# Recognition of a cold-shock protein by an antibody Fv

The target was a cold-shock protein, one of a family of small proteins that bind single-stranded nucleic acids. Its site was a face of β-strands with exposed aromatic side chains, bordered by charged loops.

Target sequence: MSSRTGIVKWFNTEKGYGFISCDDGNDVFVHHSQIKEKGPEKDLQESQNVSFDVEEGPKGPMATNVQKM

Starting Fv: VH: EVQLVESGGGLVQPGGSLRLSCAASGFTFGPYIMNWVRQAPGKGLEWVGEIFSYDPYETTHYAESVKGRFTISRDDSKNSLYLQMNSLKTEDTAVYYCARSKLLIGSSSRSDGGLDPWGQGTTVTVSS VL: DIVMTQTPLSLSVTPGQPASISCKSSQSLQLYRKIHLLNWVLQKPGQSPQRLIYEASNRISGVPDRFSGSGSGTDFTLKISRVEAEDVGVYYCMQELTNSTFGQGTKLEIK

Co-folded model of the target and the binder:
Amino acid sequence: MSSRTGIVKWFNTEKGYGFISCDDGNDVFVHHSQIKEKGPEKDLQESQNVSFDVEEGPKGPMATNVQKM
Amino acid sequence: EVQLVESGGGLVQPGGSLRLSCAASGFTFGPYIMNWVRQAPGKGLEWVGEIFSYDPYETTHYAESVKGRFTISRDDSKNSLYLQMNSLKTEDTAVYYCARSKLLIGSSSRSDGGLDPWGQGTTVTVSS
Amino acid sequence: DIVMTQTPLSLSVTPGQPASISCKSSQSLQLYRKIHLLNWVLQKPGQSPQRLIYEASNRISGVPDRFSGSGSGTDFTLKISRVEAEDVGVYYCMQELTNSTFGQGTKLEIK
């Protein structure tokens, strides 16, 4: 699987989702369950650099295996 | 042409159940977070809950006043939103609105926040 | 839940005069740098609510420019530079950061 990189556009910690600006210029949905966890810090911050895979879902592309860099 | 139409309201006794429906038209229903909001007679607006689906993810959130008694569901193939209300109390008497969040998943148009459109409302009366 | 407090709860304004409505939240509504998940909603007499302003300051298409929203963090304001008869109704602020909550509403009347 080819890993992609991007920058967190926004993430709503309370609702558990957000978007990543992918390195190809597209926005990709991220759900908190896809953030590789290190204890209680399963969230993302604006401008965080991340790596991830992209899967095509019924409602659009979504990030999986999201890792903070 | 973008519309939400609620139905299913009526008179019900305390402890009873009622199921509300909201039919959507004029837009692609699936990408949106959908909400229920209610307004008791002579009172302000109270958010009831929301449902968000981005397969395989589905999340619901509820106001504390209805948690455990109300269940929000949706059927994207029918462009429909539902509110199952169980263990109804007199304080659940209200006009119930469905409303669309303007968040369009997979789009950078997130700047279109807030609830739009709203339905016309359906009245639920819980009385002995 | 985030408590939203509006002041005043009732406002009576001579046509052509300005009006100002305050909304304060119990927690910051800032998602990130400049994104505040605060909306203004108007319910005209006998009608369903309608969206006026999103993200604190962005007017919805078709909303007159005499309406403006401002504020950040916990303090937000809706201003109407010149009130018209069609502006009567109840104004609510609403946050979307967490489980959504509304202010108590501000009833605007023409005197």

Every structure and every effect on binding described here was inferred by computation, and none was measured. Numbering runs sequentially along each chain. Binder residues are marked heavy or light, and all others belong to the target. Each trial was compared with the working design, the best found up to that point.

## Light CDR1 and heavy CDR2 on either side of the site

Trial 1 changed heavy Ile33 to Val, heavy Tyr57 to Arg and light Tyr32 to Arg. Heavy Ile33 had grazed target Tyr17, while heavy Tyr57 had rested on Phe29 and His31 and hydrogen-bonded to Gln34. Light Tyr32 had lain against Trp10, Phe11, Gln45 and Glu46, with hydrogen bonds to the backbone of Phe11 and Leu44. For this variant, the predicted affinity declined. No reliable pose emerged, perhaps because two well-connected rings were removed together.

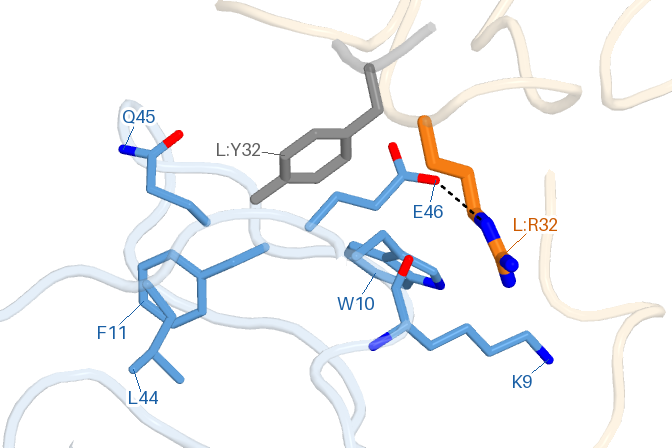
Light Tyr32 to Arg near target Trp10, Phe11 and Glu46, with the old side chain gray, the new one orange and target residues blue. These views use one predicted model apiece and draw its polar contacts as dashes; the text counts only contacts that most of the models share.

Trial 2 replaced the same two tyrosines, changing heavy Tyr57 to Ile and light Tyr32 to Lys. These replacements strengthened predicted binding, and both entered the working design. The isoleucine met target His31 and Met62, and the lysine formed a salt bridge with Glu46 and a hydrogen bond to the Lys9 backbone. Elsewhere, heavy Leu104 gained contact with Trp10, and heavy Tyr54 lost its hydrogen bond to the Gly60 backbone. The charge pair and new nonpolar packing plausibly helped, though neither replacement was tested alone.

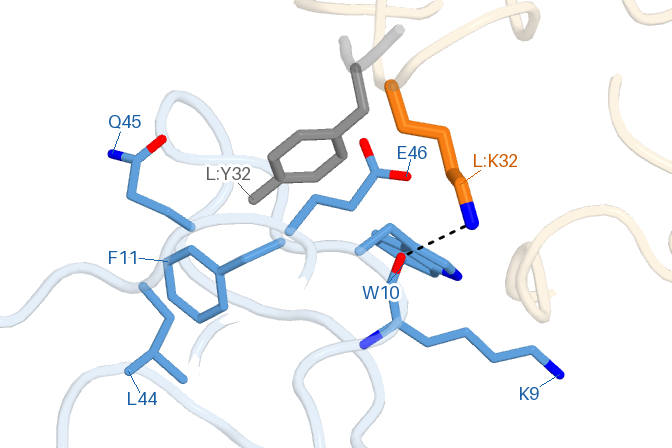
Light Tyr32 to Lys, with target Lys9, Trp10 and Glu46.

Trial 3 changed heavy Ser53 to Gly and heavy Ile57 to Leu. The serine had made a backbone hydrogen bond to target Lys59, and the isoleucine had touched His31 and Met62. The computed call was far worse, and the complex could not be placed with confidence. Glycine may have loosened the loop, or leucine's different branching may have fitted poorly.

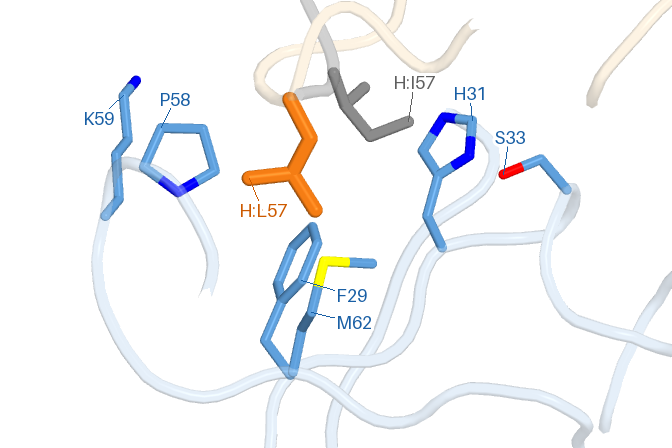
Heavy Ile57 to Leu, with target Phe29, His31 and Met62.

Trial 4 changed heavy Phe52 to Leu, against target Tyr17 and Phe29, and heavy Ser53 to Thr, at the backbone bond to Lys59. The predicted consequence was that binding held about level, and the working design was retained. Both new residues kept the old contacts, suggesting that an aliphatic side chain could cover these two target rings about as well as an aromatic one.

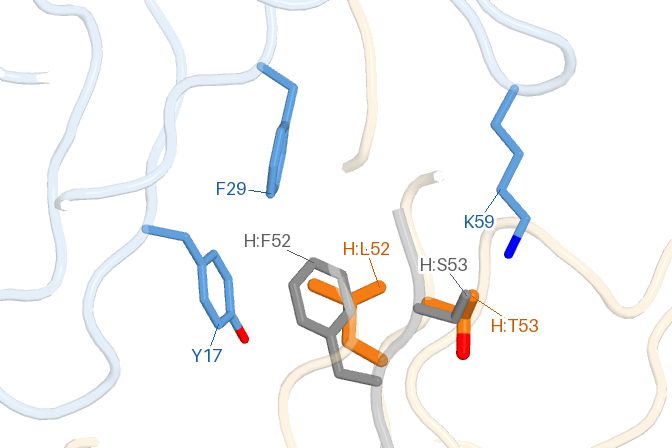
Heavy Phe52 to Leu and heavy Ser53 to Thr, with target Tyr17, Phe29 and Lys59.

## Around target Trp10 and the Lys59 loop

Trial 5 changed heavy Pro31 to Met and light Leu31 to Pro. The proline had lacked a lasting contact, whereas the leucine had lain on target Trp10 and Asn12. In modelled binding, the variant was impaired. The methionine reached Lys59 and heavy Ile33 settled on Tyr17, but the new proline had no steady partner, and packing on Phe19, Glu46 and Met62 was lost elsewhere. Removing the leucine from Trp10 may have outweighed the gains.

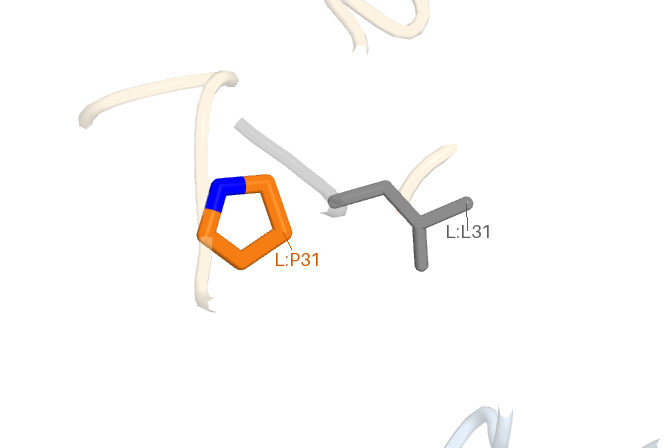
Light Leu31 to Pro, with the old binder laid onto the new pose.

Trial 6 changed heavy Tyr54 to Arg and light Leu31 to Ile, the latter beside target Trp10 and Asn12. The tyrosine had sat among Phe29, Lys59, Gly60 and Met62, hydrogen-bonded to the Pro61 backbone. For this variant, the expected affinity fell sharply, leaving no dependable pose. A likely contributor was the exchange of a ring for a positive charge next to Lys59.

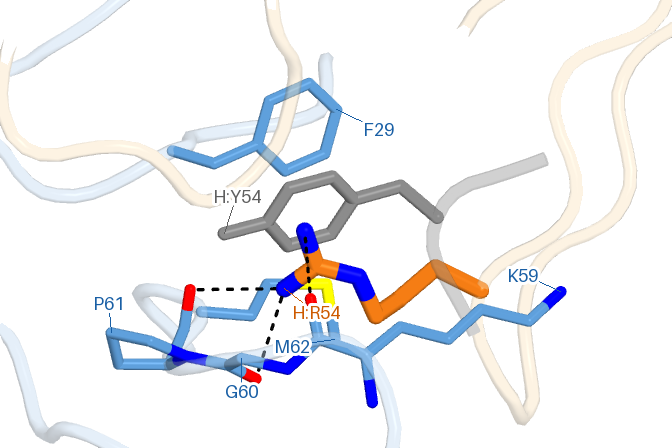
Heavy Tyr54 to Arg, with target Phe29, Lys59 and Met62.

Trial 7 changed heavy Tyr54 to Lys, in the same niche, and heavy Asp55 to Asn, where the aspartate had touched target Pro58. The pair greatly weakened predicted binding, and the pose was uncertain. Besides losing its tyrosine ring, the loop became more positive, which probably suited Lys59 poorly.

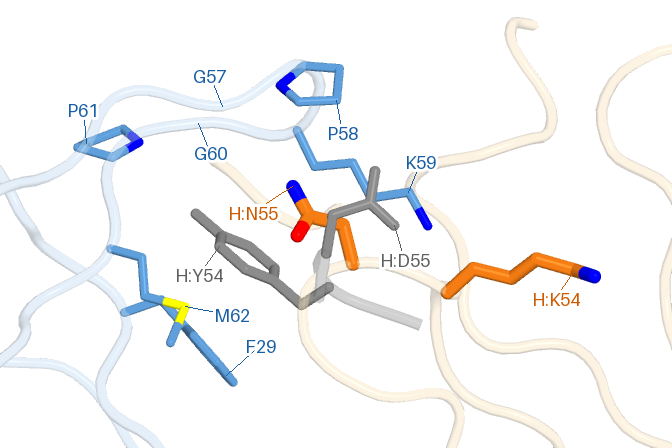
Heavy Tyr54 to Lys and heavy Asp55 to Asn, laid onto the earlier pose beside target Phe29, Pro58 and Lys59.

## The aromatic face and its rim

Trial 8 changed heavy Ser53 to Gln, heavy Leu104 to Met and heavy Ile105 to Trp. The serine had bonded through backbone to target Lys59, the leucine had both packing and a backbone hydrogen bond with Trp10, and the isoleucine had covered Phe19. The computed verdict was worse. The glutamine preserved the backbone bond, but the methionine left Trp10 and only brushed Phe19. The tryptophan lay on Phe29 and Lys59, while heavy Tyr54 lost its hold on Phe29 and Pro61, and heavy Pro56 left Met62. The bulky indole may have competed with the tyrosine for space.

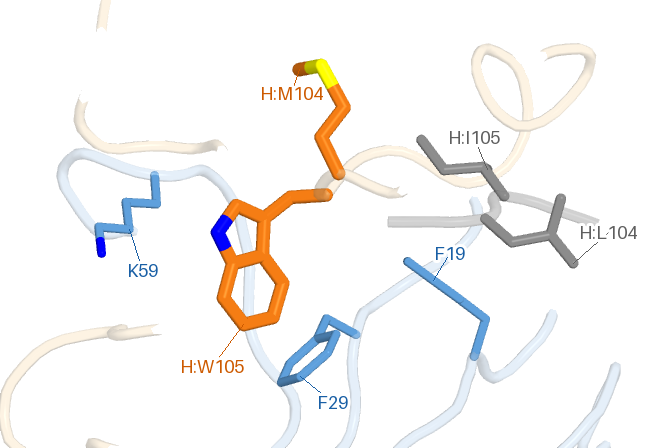
Heavy Ile105 to Trp and heavy Leu104 to Met near target Phe19, Phe29 and Lys59, with the old binder laid onto the new pose.

Trial 9 changed heavy Glu50 to Asp, heavy Phe52 to Ser and heavy Ile57 to Val. The originals had supplied, respectively, a salt bridge to target Lys15, cover for Tyr17 and Phe29, and contact with His31 and Met62. The predicted consequence was much poorer binding, with no trustworthy pose. All three side chains became smaller and may have fallen short of their partners.

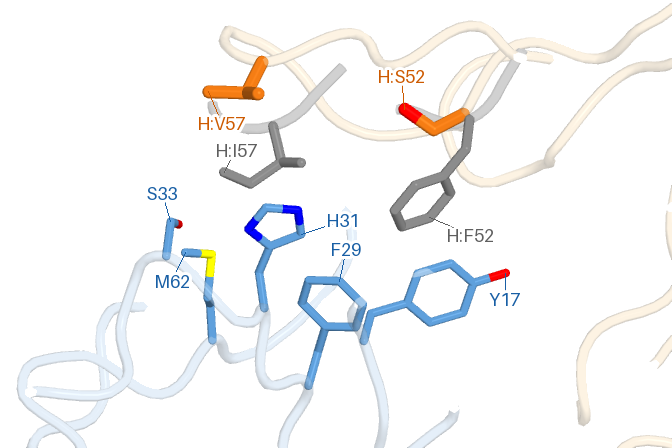
Heavy Phe52 to Ser and heavy Ile57 to Val, laid onto the earlier pose beside target Tyr17, Phe29 and His31.

Trial 10 changed heavy Ser53 to Pro, at the bond to target Lys59, and light Lys32 to Arg, at the links to Lys9 and Glu46. In modelled binding, the variant was severely impaired, and its position remained unresolved. Proline may have distorted the loop backbone. Arginine at light 32 had now appeared in two poorer variants, so charge alone might not suffice there, although other replacements accompanied it both times.

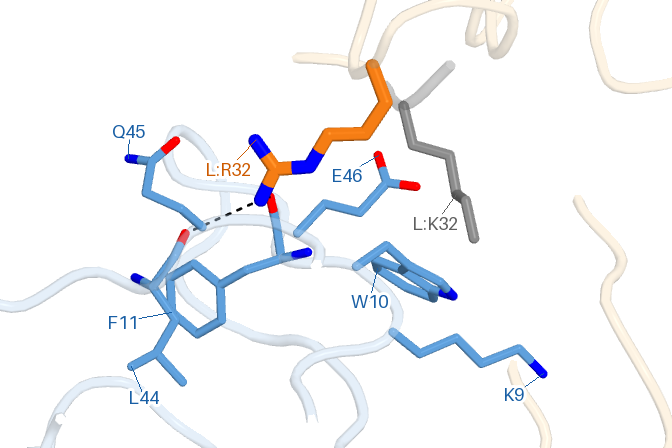
Light Lys32 to Arg, with target Lys9, Trp10 and Glu46.

## The niche between target Phe29 and Lys59

Trial 11 changed heavy Tyr54 to Trp and light Thr98 to Ser. The tyrosine had contacted target Phe29 and the stretch from Lys59 to Met62, and the threonine had touched Glu14. For this variant, the predicted affinity improved, and both replacements were carried forward. The tryptophan kept the tyrosine's contacts, including the hydrogen bond to Pro61, and added Phe19, while the serine stayed on Glu14. A broader ring that could still donate a hydrogen bond was the likelier explanation, though its effect was not isolated.

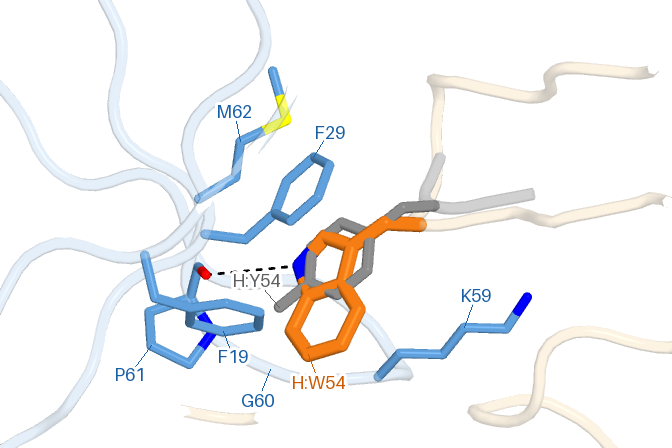
Heavy Tyr54 to Trp, with target Phe19, Phe29 and Pro61.

Trial 12 changed heavy Pro31 to Ser and heavy Asp55 to Ala. The proline had skimmed target Lys59, and the aspartate had leaned on Pro58. The pair left predicted binding much as it was and was not adopted. The serine found no stable contact, the alanine still met Pro58, and light Arg33 gained a salt bridge to Glu46. Contact with Pro58 apparently needed no carboxylate.

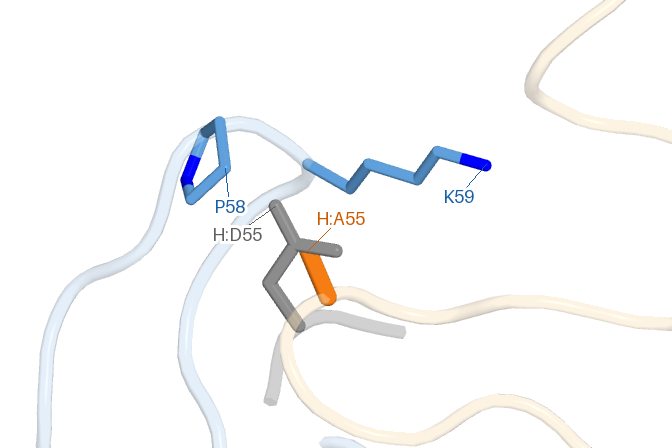
Heavy Asp55 to Ala, with target Pro58 and Lys59.

Trial 13 changed heavy Trp54 to Gln and heavy Ser108 to Arg. The tryptophan had spanned target Phe19, Phe29 and the Lys59 loop, while the serine had no regular partner. The computed call was far worse, without a convincing pose. Glutamine carried no charge, which suggested that losing the ring, common to all three poorer variants at heavy 54, mattered in itself.

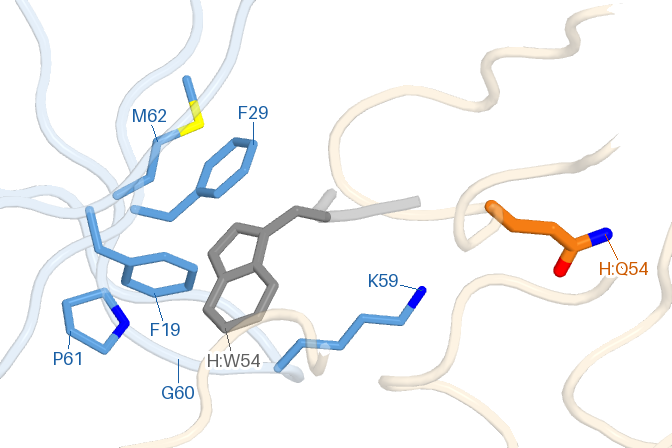
Heavy Trp54 to Gln, laid onto the earlier pose beside target Phe19, Phe29 and Lys59.

## Heavy CDR3 over target Phe19

Trial 14 changed heavy Leu103 to Val and light Arg33 to Leu. The leucine had rested on target Tyr17 and Phe19, and the arginine had made a backbone hydrogen bond to Glu46. The predicted consequence was little change in binding, so the working design stood. The valine touched Trp10 and Phe19, seemingly trading one ring for another, and the backbone bond survived the change of side chain.

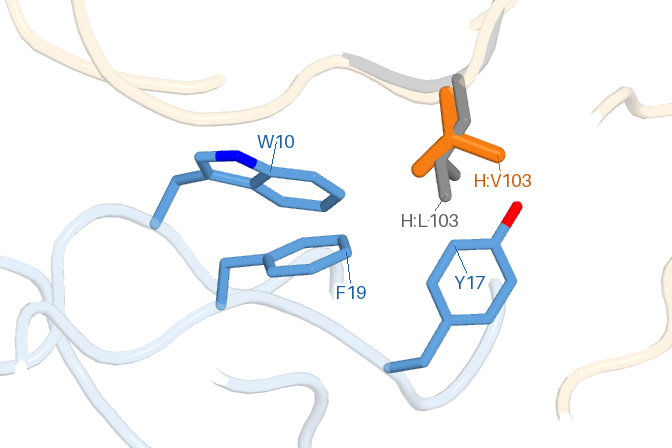
Heavy Leu103 to Val, with target Trp10, Tyr17 and Phe19.

Trial 15 changed heavy Ile105 to Asp, heavy Gly106 to Leu and light Arg33 to Lys. The isoleucine had covered target Phe19, the glycine had only grazed Lys9, Trp10, Phe19 and Asp27, and the arginine had held the backbone bond to Glu46. In modelled binding, the variant was improved, and all three replacements were kept. The leucine took over Phe19, the aspartate lay against Lys9, and the lysine retained the backbone bond. The loop may have benefited from keeping Phe19 covered while bringing an acid near a positive side chain, although no salt bridge appeared there.

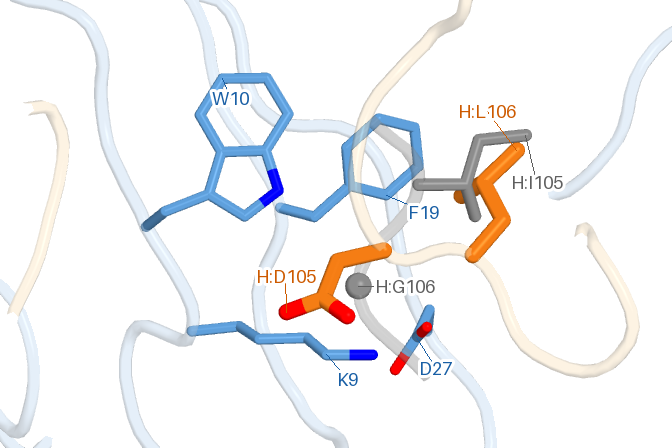
Heavy Ile105 to Asp and heavy Gly106 to Leu, with target Lys9, Trp10, Phe19 and Asp27.

## The whole interface

The best design came from trial 15 and combined heavy Trp54, Ile57, Asp105 and Leu106 with light Lys32, Lys33 and Ser98. It was predicted to bind far better than the starting Fv, with moderate confidence in the modelled interface.

Final Fv: VH: EVQLVESGGGLVQPGGSLRLSCAASGFTFGPYIMNWVRQAPGKGLEWVGEIFSWDPIETTHYAESVKGRFTISRDDSKNSLYLQMNSLKTEDTAVYYCARSKLLDLSSSRSDGGLDPWGQGTTVTVSS VL: DIVMTQTPLSLSVTPGQPASISCKSSQSLQLKKKIHLLNWVLQKPGQSPQRLIYEASNRISGVPDRFSGSGSGTDFTLKISRVEAEDVGVYYCMQELSNSTFGQGTKLEIK

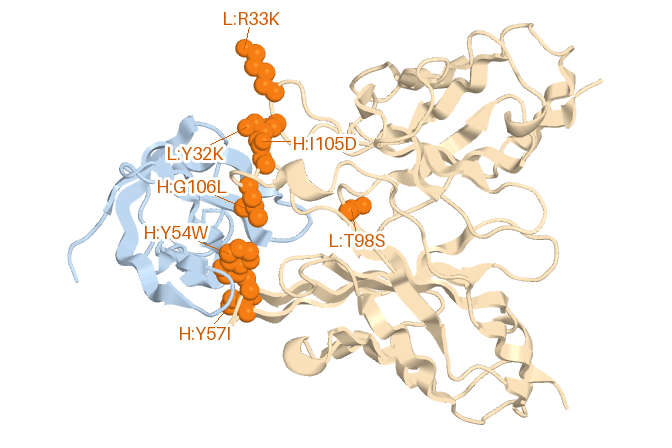
The final complex, with the target pale blue, the binder pale orange and side chains that differ from the start as orange spheres.

The predictions favored nonpolar cover over the target's aromatic face. Its centre was a large ring able to donate a hydrogen bond at heavy 54, supported by Phe or Leu at heavy 52 and Ile at heavy 57. Aliphatic side chains at heavy 103, 104 and 106 and light 31 covered Trp10 and Phe19. At the rim, the favored design matched charges: light Lys32 with target Glu46, heavy Glu50 with Lys15, heavy Asp76 with Lys59, and heavy Asp105 near Lys9. Heavy 55 and light 33 were more permissive.

Because replacements always came in groups, the cautions remain inferences. The predictions disfavored Arg, Lys or Gln at heavy 54, Gly or Pro at heavy 53, Trp at heavy 105, Pro at light 31, Arg at light 32, and shortening the side chains at heavy 50, 52 and 57 together.